The target is 5-hydroxyisourate hydrolase from Myliobatiformes, an enzyme of urate breakdown; the sequence shown may cover just one domain. Its site is a face of strands bordered by loops, approached here by a 117-residue nanobody, numbered sequentially rather than by an antibody scheme.

Target sequence: MTAPRLQHIQHHLVTSEKSNSWERDMSQSPLTTHALNTARGIPAARLAVTVSRLENEGWKEVARGVTNSDGRCPGLLTSQTFIPGIYKMKFATDEYWQSLKVASFYPYVEIVFNISDTSQKYHIALLLNPFSYTTYRGS

Starting nanobody: DVQLVESGGGVVQPGGSLRLSCVASGYTGRILWGGWYRQAPGKEREKVAHIDHLGIIEYADSAKGRFTISRDESKNTVYLQMNSLRPEDTAAYYCRALLLRDLEWYWGQGTLVTVSS

Backbone model:
Amino acid sequence: MTAPRLQHIQHHLVTSEKSNSWERDMSQSPLTTHALNTARGIPAARLAVTVSRLENEGWKEVARGVTNSDGRCPGLLTSQTFIPGIYKMKFATDEYWQSLKVASFYPYVEIVFNISDTSQKYHIALLLNPFSYTTYRGS
Amino acid sequence: DVQLVESGGGVVQPGGSLRLSCVASGYTGRILWGGWYRQAPGKEREKVAHIDHLGIIEYADSAKGRFTISRDESKNTVYLQMNSLRPEDTAAYYCRALLLRDLEWYWGQGTLVTVSS
């Protein structure tokens, strides 16, 4: 029996479902994100995300989604659509804070990064406060 | 295997003090967010305090002025200094943390605080 059960899972099942979710995300999507509301200590759910790749004529949208209850956007890109290049992820953070009735500073957040090795997995984390943000690259 | 381990609970008289510690065992990276929750028998769990990755701290109203949360990054430890304890502070106290390595939320097993005369 594990330590006191976590409140975010009211009817905790055997541990297999929870322990395997991160492995499935890593095996299915080469580019993932995780949005976290660090002002409240909760996932940033229902945050709109757009992924674009830099082309000769400017940014081309290659994916979009909305974060789920865990603050993740599974299936955002597939390995077939993930090619080398300069990418950006745009997060609609003002809409997010407005939905919580919280004043915030940034109208949106864009994270720009370069992908040269598409055989790797890339995990882009966004930690949100109303007047600041932090990003980390995981794998 | 990563585990949050709380310590420092115990029995104390009203007006007394306790210092709770939470260590991220089996983990050598950074704690991005640390917090303390409590649950009295028959009641819902409630947040007491947290400190985020920028060092910004928030306290529940019931804790303001009496409790102090802090973090020692060199020891991967989050502390809760509890002063002027009252019988209504009696509860199991749980640590919660967000760890940089996997960006996952963890809970500790809890430590019991009893305030009684």
């Amino acid at each position: 029996m594990t330590a006191p059960r976590l409140q975010h899972i009211q009817h905790h099942l055997v541990t297999s479902e929870k322990s395997n979710s991160w492995e499935r995300d890593m095996s299915q999507s080469p580019l993932t994100t995780h949005a976290l509301n660090t002002a409240r200590g909760i996932p940033a759910a229902r945050l709109a995300v757009t992924v674009s790749r830099l082309e000769n004529e400017g940014w081309k949208e290659v994916a979009r989604g909305v974060t789920n209850s865990d603050g993740r956007c599974p299936g955002l890109l597939t390995s077939q659509t993930f090619i080398p290049g300069i990418y950006k992820m745009k997060f609609a953070t003002d809409e997010y804070w407005q939905s919580l009735k919280v004043a915030s500073f940034y109208p949106y957040v864009e994270i720009v990064f370069n992908i040269s090795d598409t055989s790797q997995k890339y995990h882009i984390a966004l930690l949100l406060n109303p007047f600041s943000y932090t990003t980390y690259r995981g794998s | 295997d990563v585990q949050l381990v709380e310590s420092g609970g115990g029995v104390v008289q009203p007006g007394g003090s306790l210092r709770l510690s939470c260590v991220a065992s089996g983990y050598t990276g950074r704690i991005l967010w640390g917090g303390w929750y409590r649950q009295a028998p028959g009641k819902e769990r409630e947040k007491v305090a947290h400190i985020d990755h920028l060092g910004i701290i928030e306290y529940a109203d019931s804790a303001k002025g009496r409790f102090t949360i802090s973090r020692d990054e060199s020891k991967n430890t989050v502390y809760l200094q509890m002063n002027s304890l009252r019988p209504e502070d009696t509860a199991a106290y749980y640590c919660r943390a967000l760890l940089l390595r996997d960006l996952e939320w963890y809970w500790g097993q809890g430590t019991l605080v009893t305030v009684s005369s």

The target's strands contribute His34, Leu36, Gly41 to Pro43 and residues between His123 and Arg137, while its loops add Thr38 to Arg40, Arg72 and Gly138. Nothing was measured: all structures and effects on binding come from a model. Each design makes substitutions in the incumbent, the best nanobody so far, and is compared with it.

The first design, G34A, leaves predicted binding essentially unchanged. Neither glycine nor alanine at this CDR1 position keeps a lasting contact with the target, so the added methyl has no apparent partner. The starting nanobody remains the incumbent.

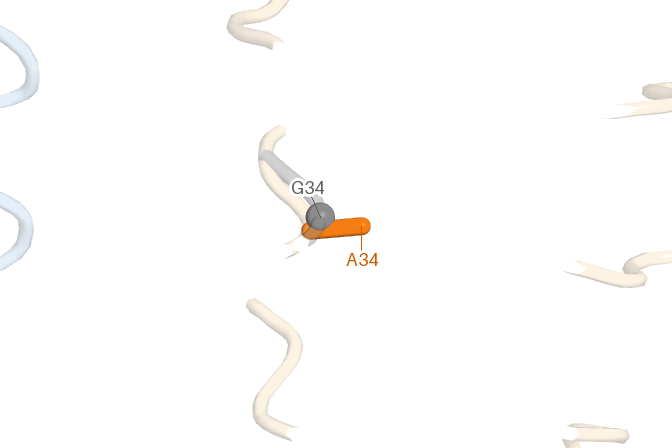
G34A, with no target residue near enough to draw; close-ups show old side chains in gray, new ones in orange and target residues in blue. Throughout, dashed lines are the polar contacts of just the one model drawn; only those that persist from model to model count as bonds in the text.

L32F with E104W comes out far behind in the prediction, and the model cannot place the binder reliably. In the incumbent, Leu32 of CDR1 rests against target Tyr136, and Glu104 of CDR3 forms a salt bridge with target Arg72. Tryptophan cannot supply that charge and phenylalanine may crowd the tyrosine, so either could be responsible.

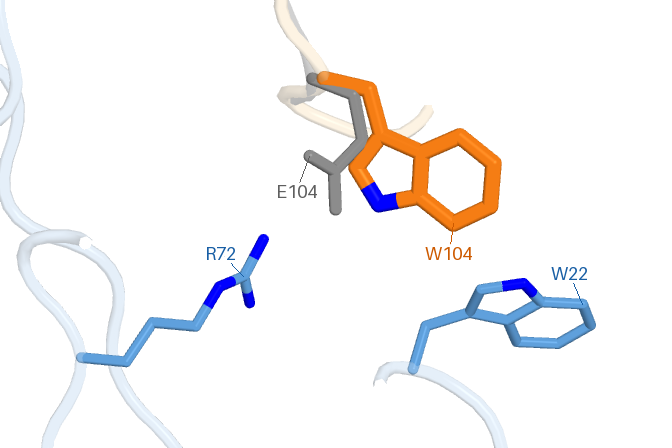
E104W, laid onto the earlier design's pose, with target Trp22 and Arg72.

For L54V with L103G, the predicted effect is strongly negative, again without a dependable binding mode. Leu54 in CDR2 only grazes target Asn129, Ser132 and Thr134, whereas Leu103 in CDR3 lies against target Ala125 and hydrogen-bonds through its backbone to target His34. Glycine removes that nonpolar side chain and may loosen the loop, though the pairing leaves the cause open.

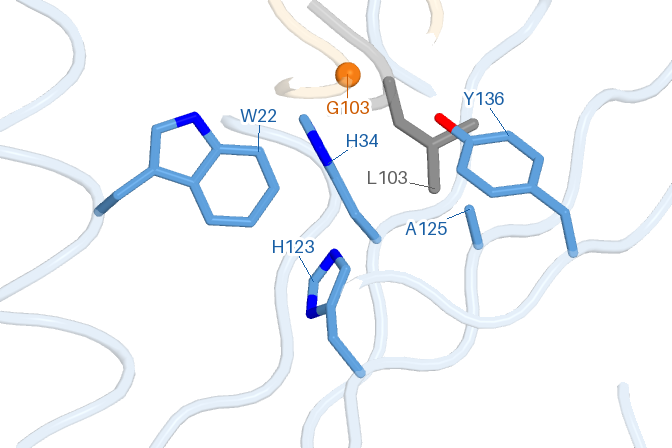
L103G, with target Trp22, His34, His123, Ala125 and Tyr136.

E58I is predicted to bind more tightly and becomes the incumbent. Glu58 in CDR2 merely brushes target Ala39, and Ile58 makes no persistent target contact, so the contacts do not explain the gain.

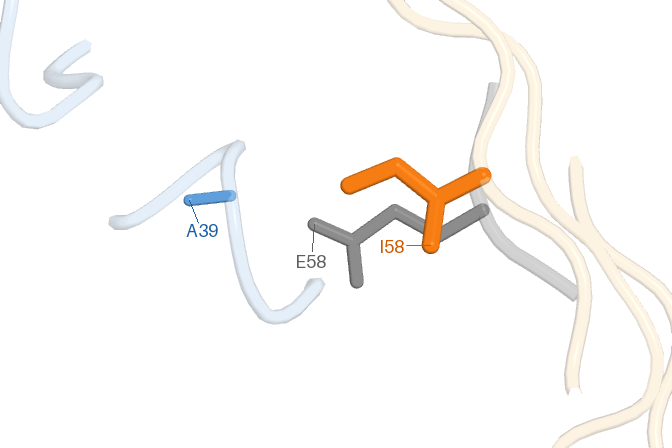
E58I, with target Ala39.

With W33F and W105F, the modelled interface deteriorates. Trp33 in CDR1 sits against target Thr38 and Gly41 and hydrogen-bonds to the Thr38 backbone. Phe33 keeps the packing and reaches target Arg40, but has no ring NH to donate. In CDR3, Phe105 retains the tryptophan's contacts with target Leu36, Gly41 and Ile42, adding Pro43. Binder Leu32 and Leu103 pick up target Leu127 and Leu36, respectively, while framework Lys47 loses its hydrogen bond to the target's Arg40 backbone. The missing Trp33 bond is a plausible cause, but is not isolated.

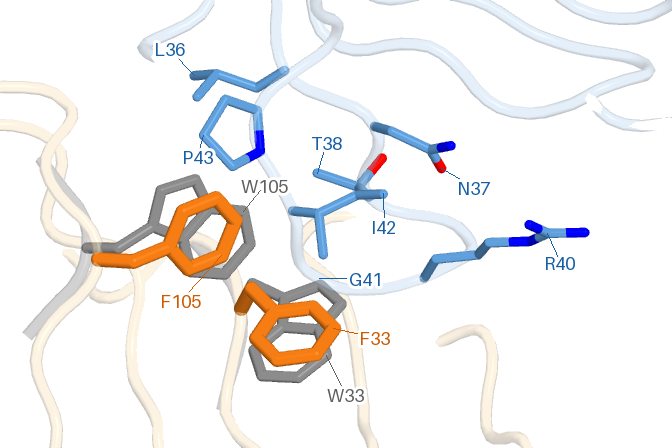
W33F and W105F, with target Leu36, Thr38, Arg40, Gly41, Ile42 and Pro43.

A design carrying D52N and L100F is much less likely to bind, by the model, and has no trustworthy placement. Asp52 in CDR2 hydrogen-bonds to target Asn129, and Leu100 in CDR3 leans on target Tyr136. Phenylalanine should suit an aromatic neighbor, which casts suspicion on asparagine: it is similar in size to aspartate but trades a charged acceptor for a neutral amide.

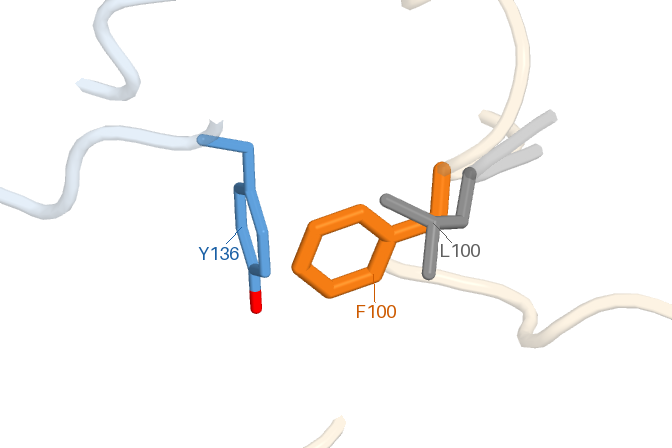
L100F, laid onto the earlier design's pose, with target Tyr136.

R30K with W105I is predicted to bind far more weakly, with no settled position on the target. Arg30 in CDR1 hydrogen-bonds to target Tyr136, and lysine keeps its charge but not its geometry. Isoleucine, short and branched, may cover target Leu36, Gly41 and Ile42 less well than the flat ring of Trp105. The two effects cannot be separated.

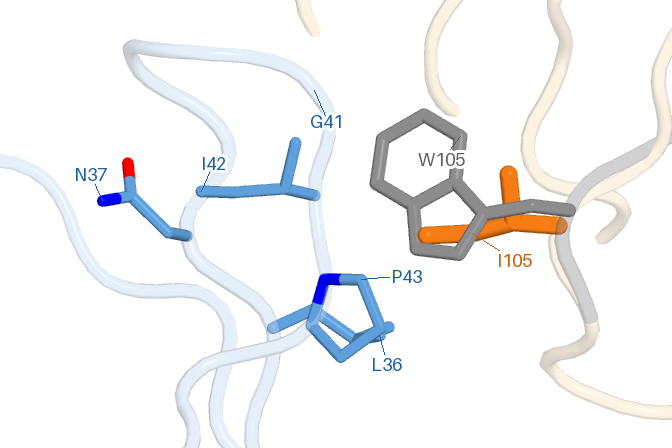
W105I, with target Leu36, Asn37, Gly41, Ile42 and Pro43.

D52Y alone falls far behind in the prediction and leaves the binder's placement uncertain. A bulky phenol replaces the small carboxylate that bonds to target Asn129. Together with the asparagine design, this suggests that both charge and compactness matter here.

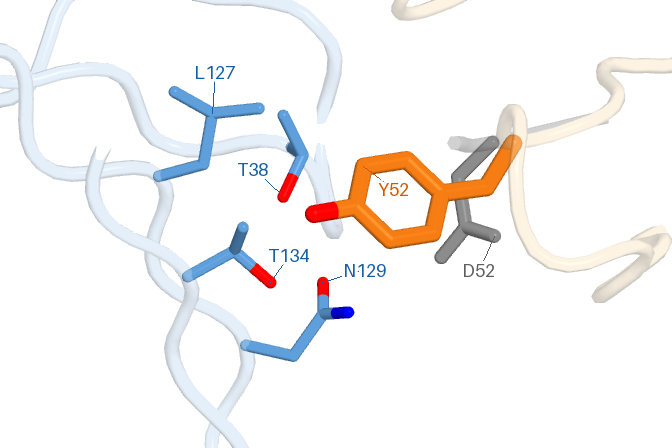
D52Y, laid onto the earlier design's pose, with target Thr38, Leu127, Asn129 and Thr134.

For L100R with W105F, the predicted effect is positive, and both substitutions enter the incumbent. Arg100 lies along target Tyr136 as leucine did, and its guanidinium group could interact favorably with the ring. Phe105 still covers target Leu36, Gly41 and Ile42. With the same partners before and after, neither substitution can be credited alone, but phenylalanine is evidently tolerated at 105.

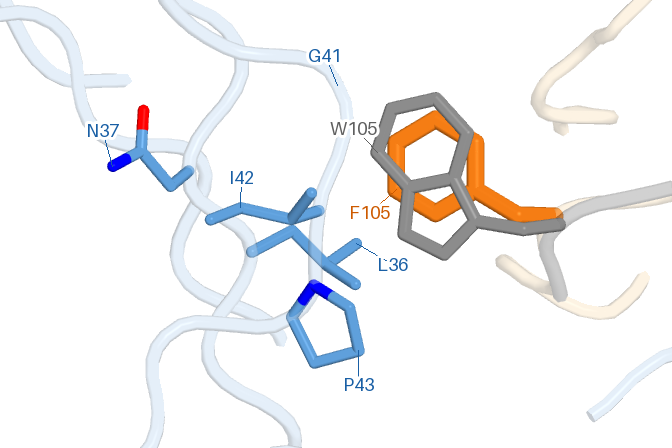
W105F, with target Leu36, Asn37, Gly41, Ile42 and Pro43.

F105M makes the modelled interface deteriorate sharply. Methionine touches target Leu36 and Gly41 but loses Ile42. Binder Leu103 gains contact with target Tyr136, yet the hydrogen bonds from binder Lys47 and Asp52 to target Arg40 and Asn129 disappear. A rigid aromatic ring at 105 may steady the whole interface in a way that a flexible chain cannot.

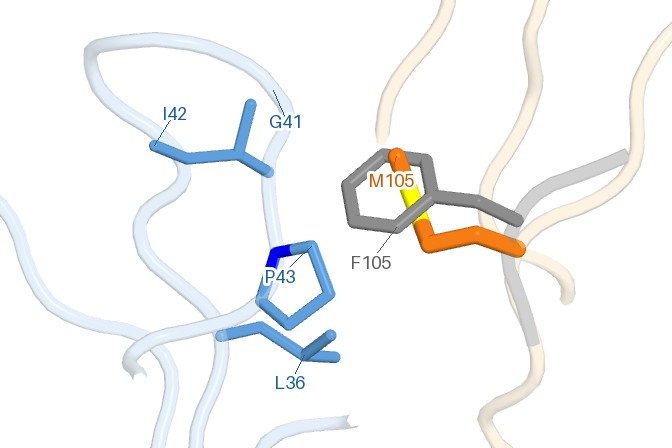
F105M, with target Leu36, Gly41, Ile42 and Pro43.

R100F comes out level in the prediction, so Arg100 stays. Phenylalanine also rests on target Tyr136, suggesting that covering the ring matters more than charge. The Lys47 bond to target Arg40 is lost without evident cost. This tolerance further implicates D52N in the earlier design that contained Phe100.

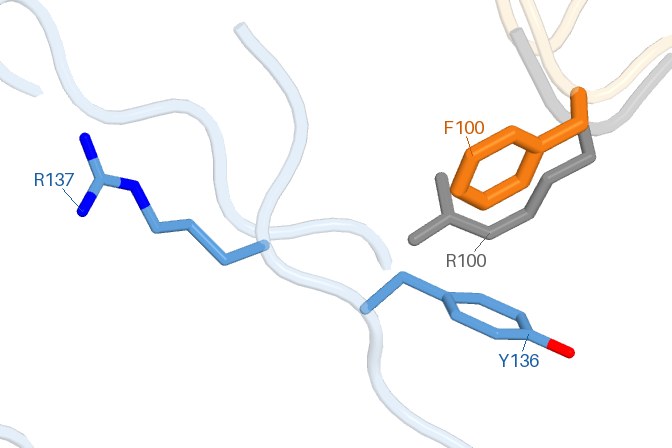
R100F, with target Tyr136 and Arg137.

Combining R30M and D52F makes binding much less likely, by the model, and no reliable complex emerges. Arg30 only skims target Tyr136 in this incumbent, so methionine has little contact to lose. Phe52 cannot hydrogen-bond to target Asn129 and, given the result with tyrosine, is the likelier cause.

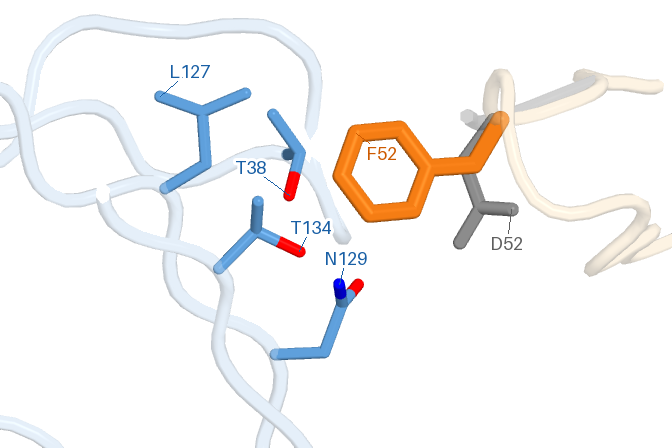
D52F, with target Thr38, Leu127, Asn129 and Thr134.

R30S with R100L is predicted to bind more weakly. Ser30 gives up the arginine's faint contact with target Tyr136, while Leu100 still meets that ring. Leucine may cover it less well than a planar group does, but the loss could equally come from position 30.

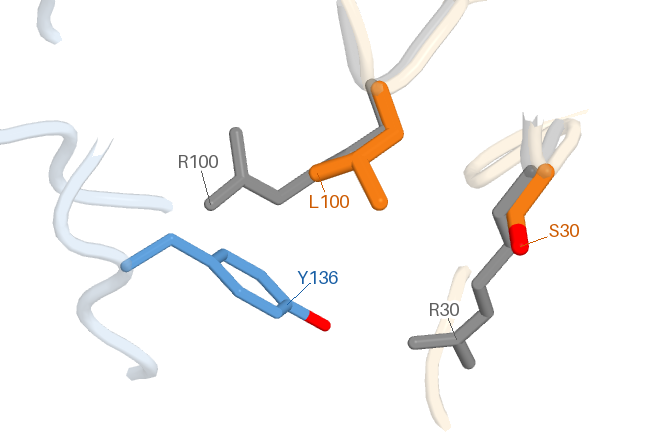
R100L and R30S, with the old binder laid onto the new pose and target Tyr136 drawn.

With L103F, the modelled interface improves, and this design becomes the incumbent. The backbone hydrogen bond to target His34 persists. Where leucine lay against target Ala125, phenylalanine also engages His34, Leu36, His123 and Tyr136, apparently filling a hollow of nonpolar and aromatic groups. The gain comes despite loss of the Lys47 bond to target Arg40.

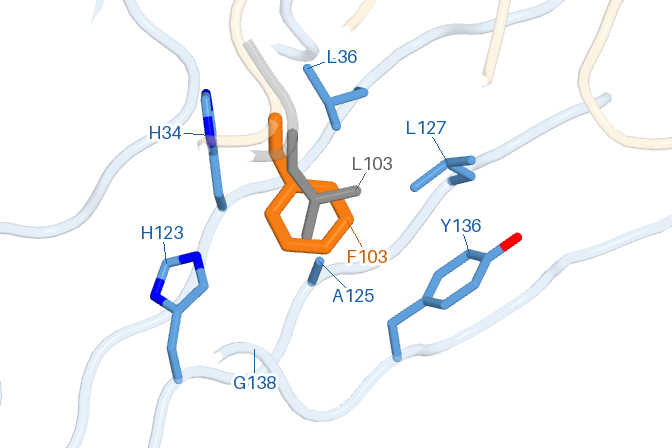
L103F, with target His34, Leu36, His123, Ala125 and Tyr136.

L54Y comes out behind in the prediction. Leucine hardly reaches target Ser132 and Thr134, whereas tyrosine presses against Ser132 and hydrogen-bonds to Thr134 and the backbone of target Tyr133. These added contacts do not explain the decline, and they show that more contact need not mean tighter predicted binding.

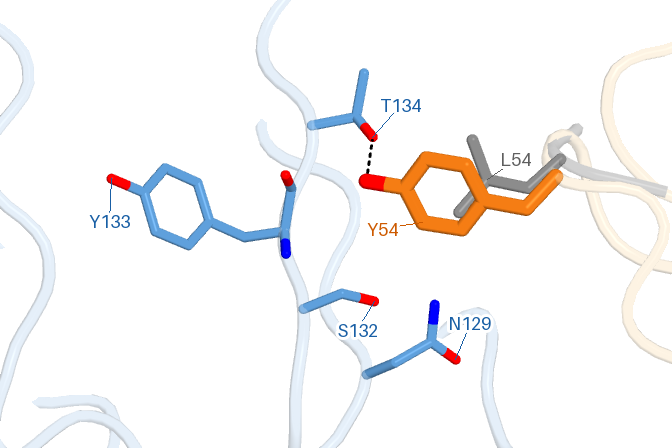
L54Y, with target Asn129, Ser132, Tyr133 and Thr134.

The predicted effect of F103G is strongly negative. Glycine keeps the backbone bond to target His34 but surrenders all of the ring's packing. The bond alone therefore seems insufficient, consistent with the earlier design containing Gly103.

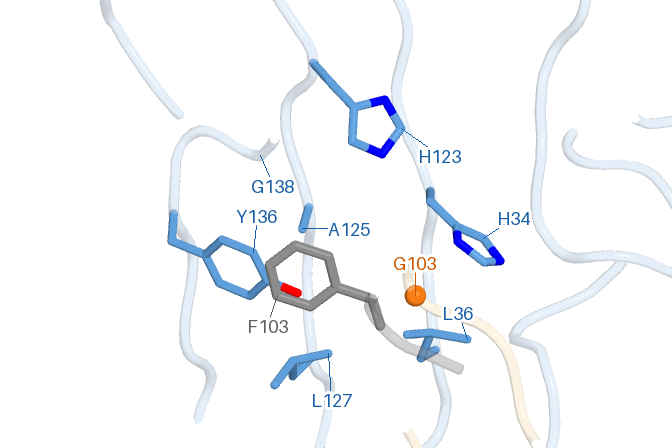
F103G, with target His34, Leu36, His123, Ala125 and Tyr136.

The best design overall carries E58I, L100R, L103F and W105F. It is predicted to bind far more tightly than the starting nanobody, and its interface is modelled with confidence.

Final nanobody: DVQLVESGGGVVQPGGSLRLSCVASGYTGRILWGGWYRQAPGKEREKVAHIDHLGIIIYADSAKGRFTISRDESKNTVYLQMNSLRPEDTAAYYCRALLRRDFEFYWGQGTLVTVSS

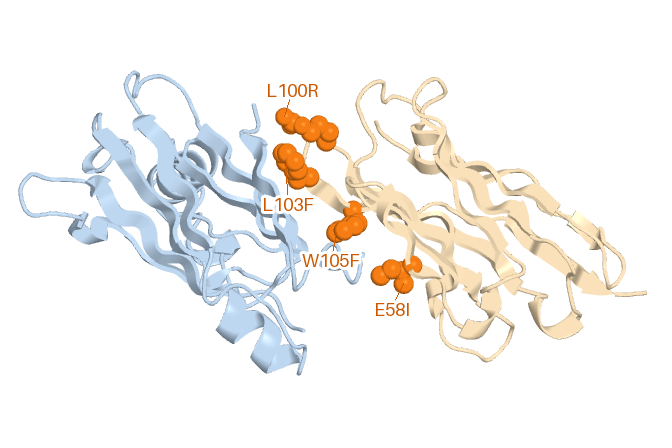
The final complex, with the target pale blue, the binder pale orange and the side chains that differ from the start as orange spheres.

Against this target, the predictions favor a CDR3 that lays flat side chains across the strands. Binder position 103 does best with phenylalanine in the hollow around target Ala125, and 105 with an aromatic ring over target Leu36, Gly41 and Ile42. Arginine or phenylalanine at 100 suits target Tyr136, and the final Arg100 also bonds to the target's Arg137 backbone. Isoleucine is preferred to glutamate at 58, for reasons that remain unclear.

The final model also rests on contacts never varied alone: binder Trp33 and Arg96 hydrogen-bond to the backbone of target Thr38 and Gly41, respectively, His53 bonds to target Thr134, Leu98 meets target Leu36 and Leu127, and Glu104 pairs with target Arg72. The binder's Lys47 bond appears dispensable. The predictions favor keeping Asp52, although its bond to target Asn129 is not among the final model's steady contacts, and avoiding aromatic bulk at 52, tyrosine at 54, glycine at 103, and methionine or probably isoleucine at 105.